Researcher: How does a minibinder grip exposed hydrophobic side chains while also satisfying the backbone groups and charges around them? That is the problem at this site on a PilZ domain-containing protein from Hyphomicrobiales.

The target is: MEPARTPVERRLSNRTRCSHLAEIKIGANVTIHAIVKDLSGGGAKIQLPRDAWMPRSFVLSIPDKLLYQQAICRWRRGDFAGLEFVADQP

The starting binder is: MSLRRLRRLLRRFRRLIRRFRRRLRRLGLRNFTVELRQLPEVDGVPGFYAIITDSSGQTYVAYAEETDEGPTFVFARFENGQARRIEQVQ

This is the structural model for those sequences.
């Protein structure tokens, strides 16, 4: 039995529950859409269908927050994925 | 990762993409473009995917998944902001 709330939401910093549209741009004209459900300085939790593909490394765009962050998908569980924000590589 | 390993992985990926293109042609799809993308390494593992667009504007993603039995290719159709798996090829 899981506890009522998982610690993931408080792992690195205060996480804010939210519902923002996120975009993952692949190729020249293709965008994968997801919903950011939790956001912190070190990462995010996003929702997308469990059978949908996404790349392991990408720039996460959250237009409502004017945020562009290089991200790595660290886990996928059900309809959720956990992302770690990383510095851009040269 | 050595340049030799990277070239070997890319050759394998290109061979699998050719099989995928042949399948599209057997389905009557002509005039399509292929955009190959290489992802930054994640934990020492490089990633690749291909974006395939046919003349009607329908978009597909081909990508490799590692399994216990070796890498497989997965073919996904892009619909409603998601790349949904429709086929897996060894």
């Amino acid at each position: 039995m899981e506890p009522a709330r998982t610690p993931v939401e408080r792992r690195l910093s205060n996480r804010t529950r939210c519902s923002h549209l996120a975009e993952i741009k692949i190729g020249a004209n293709v965008t994968i859409h997801a919903i950011v459900k939790d956001l912190s300085g070190g990462g995010a939790k996003i929702q997308l269908p469990r059978d949908a593909w996404m790349p392991r490394s990408f720039v996460l765009s959250i237009p409502d927050k004017l945020l562009y962050q290089q991200a790595i998908c660290r886990w996928r569980r059900g309809d959720f994925a956990g992302l770690e924000f990383v510095a851009d590589q040269p | 990762m050595s340049l030799r390993r990277l070239r070997r992985l890319l050759r394998r990926f290109r061979r699998l993409i050719r099989r995928f293109r042949r399948r599209l042609r057997r389905l009557g799809l002509r005039n399509f473009t292929v955009e190959l993308r290489q992802l930054p390494e994640v934990d020492g593992v490089p990633g690749f995917y291909a974006i395939i667009t046919d003349s009607s504007g329908q978009t597909y993603v081909a990508y490799a998944e590692e399994t216990d039995e070796g890498p497989t290719f997965v073919f996904a159709r892009f619909e409603n902001g998601q790349a949904r798996r429709i086929e897996q090829v060894q």

Modeller: The starting binder lays a sheet over the target's Ile26, Val30, Ile32 and Trp53, with an edge strand hydrogen-bonding to the target's backbone. Structures and outcomes here are all computed, with nothing measured in a lab.

Researcher: Each step alters the best design so far. What do the binder replacements E35P, Y63F, Q82A and R84E do?

Modeller: They are strongly disfavored by the calculation, and no reliable pose emerges. Originally Glu35 and Gln82 hydrogen-bond to the target's backbone, Tyr63 touches target Trp53, and Arg84 pairs with target Asp51. Charge reversal and proline in a strand could both hurt, but neither is isolated.

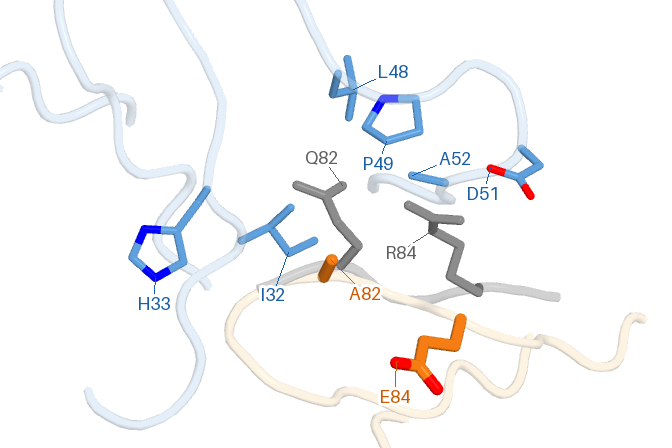
Q82A and R84E near target His33, Pro49 and Asp51, with old side chains gray, new ones orange and target residues blue. Only one of the repeated predictions is pictured each time, with dashes for its possible hydrogen bonds; the description keeps to bonds found in a majority of the models.

Researcher: And P40L, Y63F, F78Y and A83M?

Modeller: The calculation strongly disfavors them. On the target, Leu40 reaches Gln70, Phe63 adds Ile26 and Pro55, and Met83 adds Ile32, while Tyr78 trades Ile32 for a hydrogen bond to Thr31's backbone. Binder Tyr49 and Ile51 lose some packing, so the new contacts may come at the expense of existing ones.

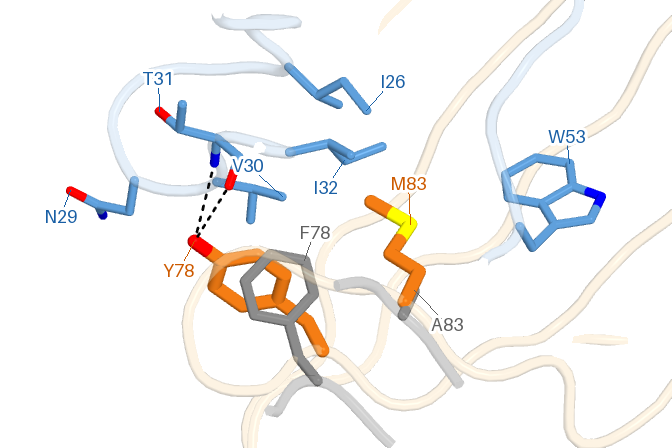
A83M and F78Y beside target Thr31, Ile32 and Trp53.

Researcher: What about D43E, V61T and Y63M?

Modeller: These are also heavily disfavored, leaving the pose uncertain. The binder's Asp43 pairs with target Arg74, and its Val61 and Tyr63 lie against target Trp53. Adding a hydroxyl and removing a ring may spoil that nonpolar cover.

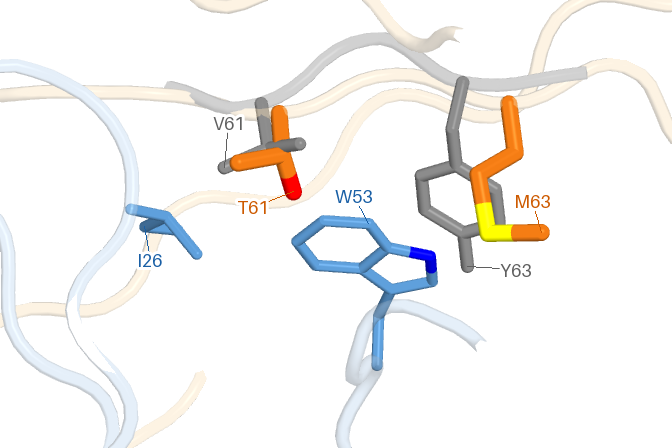
Y63M and V61T overlaid on the earlier pose, near target Ile26 and Trp53.

Researcher: How do E35M, R37E, D43N and A83I fare?

Modeller: The set is strongly disfavored, with no dependable placement. Asn43 lacks the charge that pairs with target Arg74, and the Met35 side chain cannot replace Glu35's hydrogen bond. Isoleucine might also crowd target Trp53, where Ala83 fits closely.

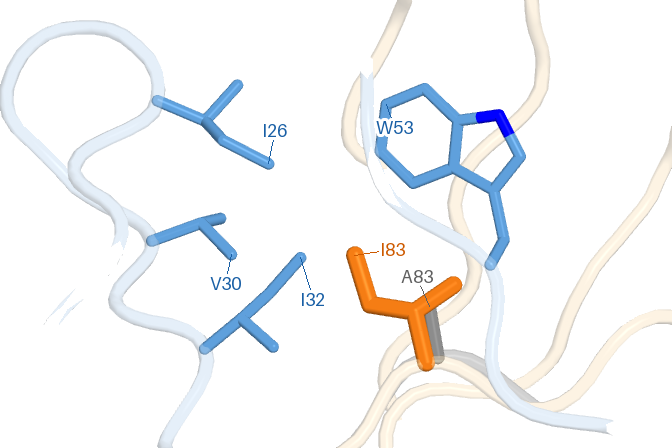
A83I near target Ile32 and Trp53.

Researcher: Next are P46Y, Y49M, V61M and Y63A.

Modeller: The calculation plainly disfavors them. Met49, Met61 and Ala63 all still touch target Trp53, Met61 adds target Ile26, and loop position 46 stays clear of the target. Giving up the broad tyrosine rings may leave a looser fit.

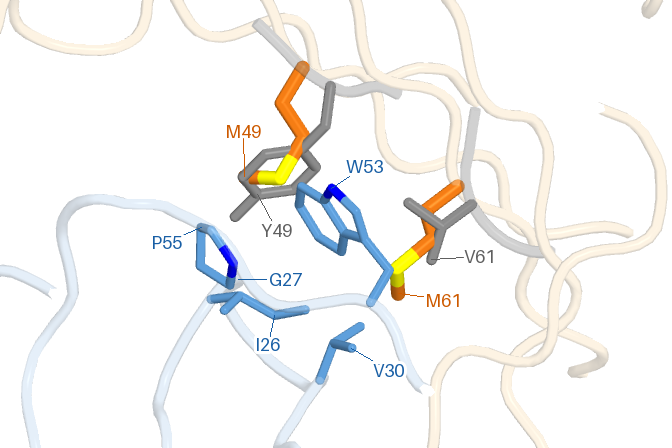
Y49M and V61M beside target Ile26 and Trp53.

Researcher: What does F78M do alone?

Modeller: It is favored by the calculation and joins the best design so far. Like the phenylalanine, this strand methionine touches target Val30 and Ile32, though it releases Thr31. Binder Ile51 moves from target Ile26 to Val30, and binder Val61 gains Ile26. A flexible side chain perhaps lets the sheet settle better.

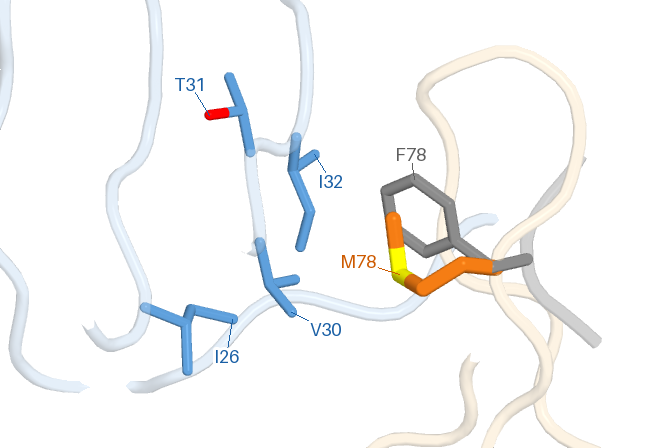
F78M beside target Val30, Thr31 and Ile32.

Researcher: With Met78 in place, what about L27Q, D43E and V61L?

Modeller: They are strongly disfavored, and the binder shifts. Glu43 only grazes target Arg74, losing the salt bridge, while Leu61 keeps target Trp53 but leaves Ile26 and Val30. Binder position 27 has no steady target contact, though a polar residue there could unsettle its helix.

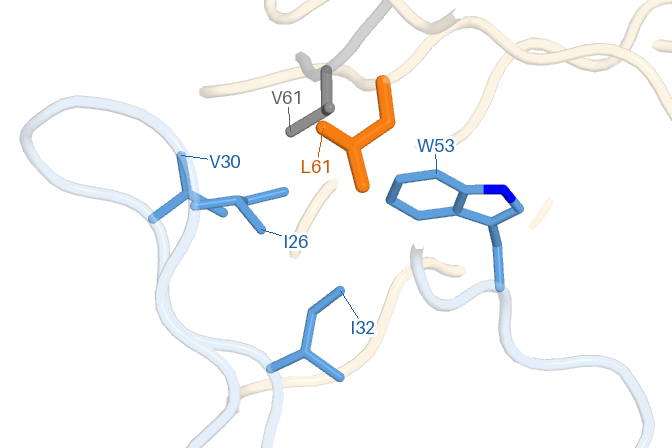
V61L among target Ile26, Val30 and Trp53.

Researcher: And Q82W, on the edge strand?

Modeller: That replacement is strongly disfavored. Tryptophan still rests on target Pro49 and Ala52, but glutamine's hydrogen bond to the backbone of target His33 disappears. This suggests that a bulky ring cannot substitute for a well-placed amide.

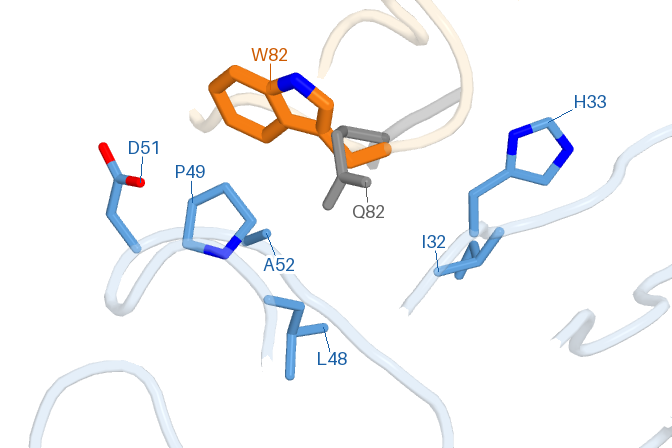
Q82W near target His33, Pro49 and Ala52.

Researcher: What happens with R37E, P40L and I51L?

Modeller: The calculation heavily disfavors them and finds no convincing pose. Beforehand, binder Arg37 and Pro40 contribute little contact, while Ile51 lies on target Val30. Changed side-chain shape or loop stiffness could matter, but the contacts identify no cause.

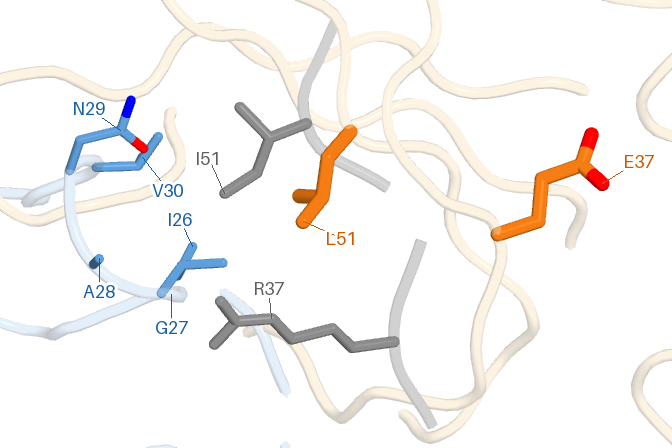
I51L and R37E overlaid on the earlier pose, near target Gly27 and Val30.

Researcher: How about L36I, D43E, E66L and V74T?

Modeller: Together they are favored, and all are carried forward. Glu43 keeps the salt bridge to target Arg74 and adds packing on target Ile72, plausibly through its extra methylene. Thr74 touches target Trp53 as valine did, and binder Ala76 joins it. Ile36 and Leu66 make no steady contact. D43E also appears in disfavored sets, so it cannot take the credit alone.

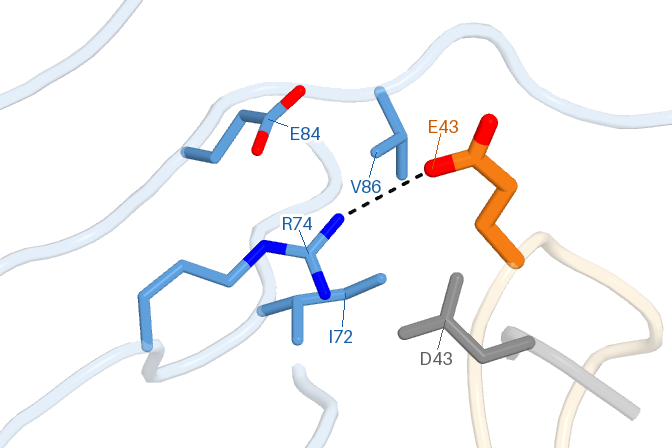
D43E beside target Ile72 and Arg74.

Researcher: From that design, what does E65K do?

Modeller: It is strongly disfavored, and the pose becomes unreliable. Binder Glu65 only brushes target Arg56, but lysine would put like charges together, so repulsion is a reasonable inference.

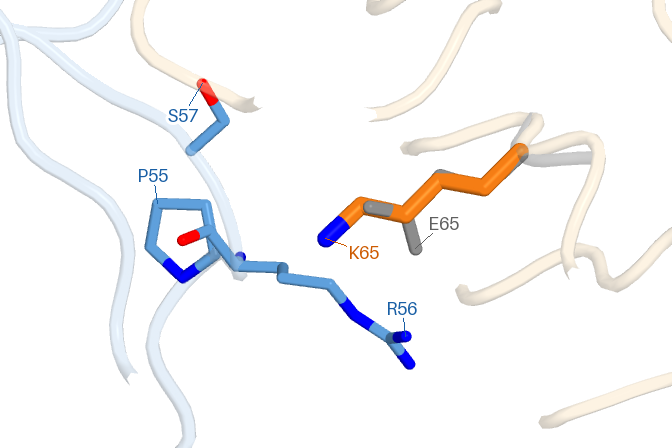
E65K overlaid on the earlier pose, near target Arg56.

Researcher: And P40Y?

Modeller: The calculation disfavors it by a wide margin. Proline skims target Gln70, and tyrosine merely skims target Ser57. Binder Val42 loses target Gln70 and binder Tyr63 loses target Ile26, so proline may serve by shaping its loop.

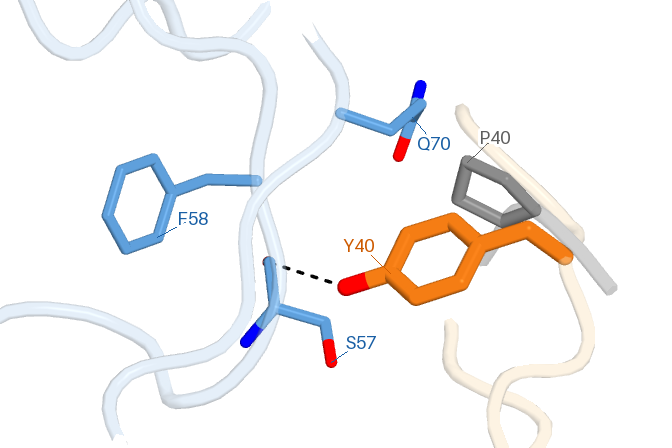
P40Y near target Ser57 and Gln70.

Researcher: What about V61D?

Modeller: It is strongly disfavored, with no trustworthy pose. The strand valine nestles among target Ile26, Val30 and Trp53, where a carboxylate would probably lose its water without finding a partner.

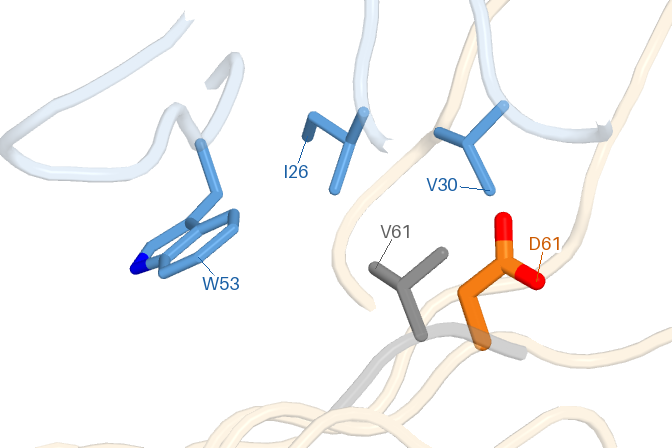
V61D among target Ile26, Val30 and Trp53.

Researcher: Then E43F, I51M, M78L and A83M?

Modeller: This group is heavily disfavored and yields no settled placement. Phe43 cannot form the salt bridge to target Arg74. The other replacements reshape side chains lying on target Val30, Ile32 and Trp53, so disturbed packing may contribute too.

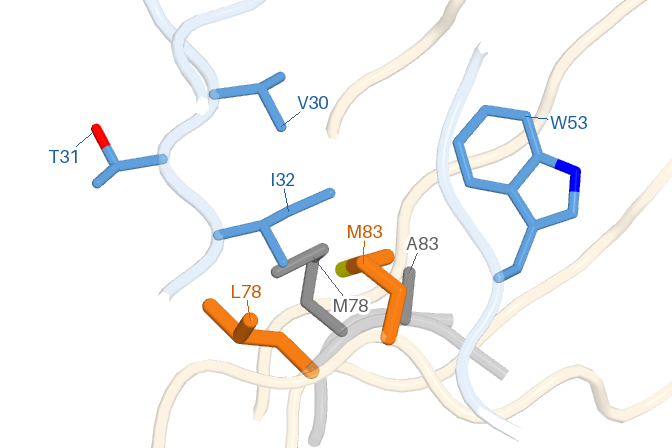
A83M and M78L near target Val30, Ile32 and Trp53.

Researcher: What of V42K, E65Y and A83R?

Modeller: The calculation strongly disfavors them, leaving the pose in doubt. Binder Val42 touches target Gln70 and Val86, and Ala83 touches target Ile32 and Trp53. Long cations probably suit neither spot, and Tyr65 removes a negative charge near target Arg56.

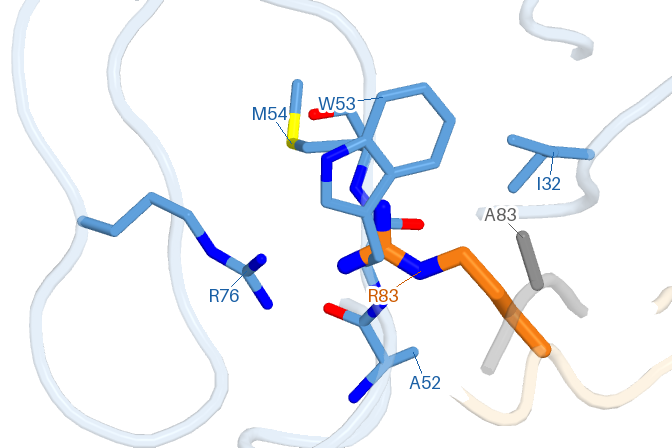
A83R overlaid on the earlier pose, near target Ile32 and Trp53.

Researcher: How do Q38R, I51T and V61L compare?

Modeller: They are favored, giving a new best design so far. Thr51 withdraws to light contact with target Asn29 and Val30, Leu61 covers target Val30 and Trp53 but releases Ile26, and Arg38 makes no steady contact. Binder Tyr49 gains a hydrogen bond to target Ala28's backbone and Glu43 a salt bridge to target Arg56, although Met78 loses its packing. The smaller threonine may make room for leucine, which belongs to a disfavored set when Ile51 is present.

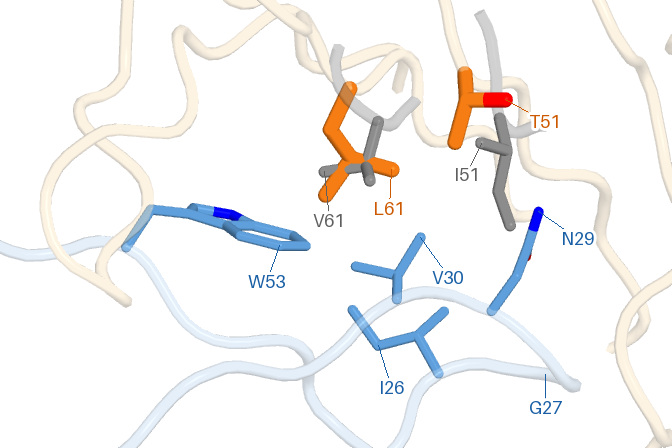
V61L and I51T near target Asn29, Val30 and Trp53.

Researcher: And E35D, Y49M and E65A?

Modeller: These are strongly disfavored. Met49 touches target Ile26 and Pro55 but forfeits tyrosine's hydrogen bonds to target Ala28 and Asn29. Ala65 loses the salt bridge that Glu65 now makes with target Arg56, and Asp35 loses a faint contact. Met78 regains its packing, apparently without compensating.

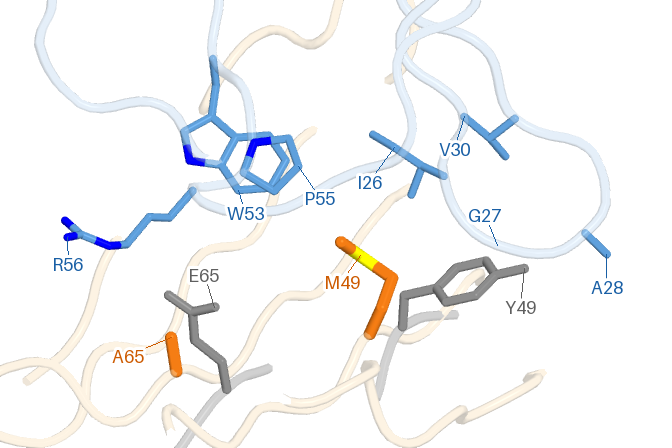
Y49M and E65A near target Ile26, Ala28 and Arg56.

Researcher: Which design comes out best, and what does this target want?

Modeller: The best carries L36I, Q38R, D43E, I51T, V61L, E66L, V74T and F78M. It is strongly favored over the start, with a confidently predicted interface.

Its sequence is: MSLRRLRRLLRRFRRLIRRFRRRLRRLGLRNFTVEIRRLPEVEGVPGFYATITDSSGQTYLAYAELTDEGPTFTFARMENGQARRIEQVQ

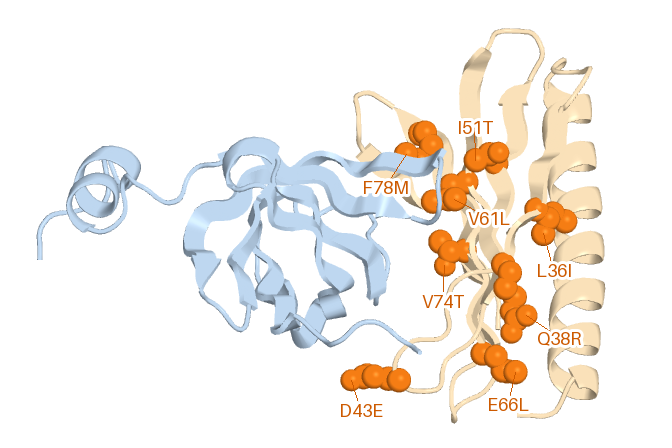
The final complex, with the target pale blue, the binder pale orange and side chains that differ from the start as orange spheres.

The predictions favor covering the target's Ile26, Val30 and Trp53 with the binder's nonpolar Leu61 and aromatic Tyr49 and Tyr63, with Tyr49 also supplying hydrogen bonds. Along the binder's edge, Gly81 and small Ala83 pair with the backbone of target His33 and Trp53, reinforced by the amide of Gln82. Acidic binder residues at 43 and 65 suit target Arg56 and Arg74, while Val42 lies on target Ile72. The calculation also prefers methionine to phenylalanine at binder position 78.

The clearest things to avoid in the binder are aspartate at 61, lysine at 65, tryptophan at 82 and tyrosine in place of Pro40. Larger residues at 83 and loss of either interface tyrosine also look unfavorable, though those replacements only come in combinations.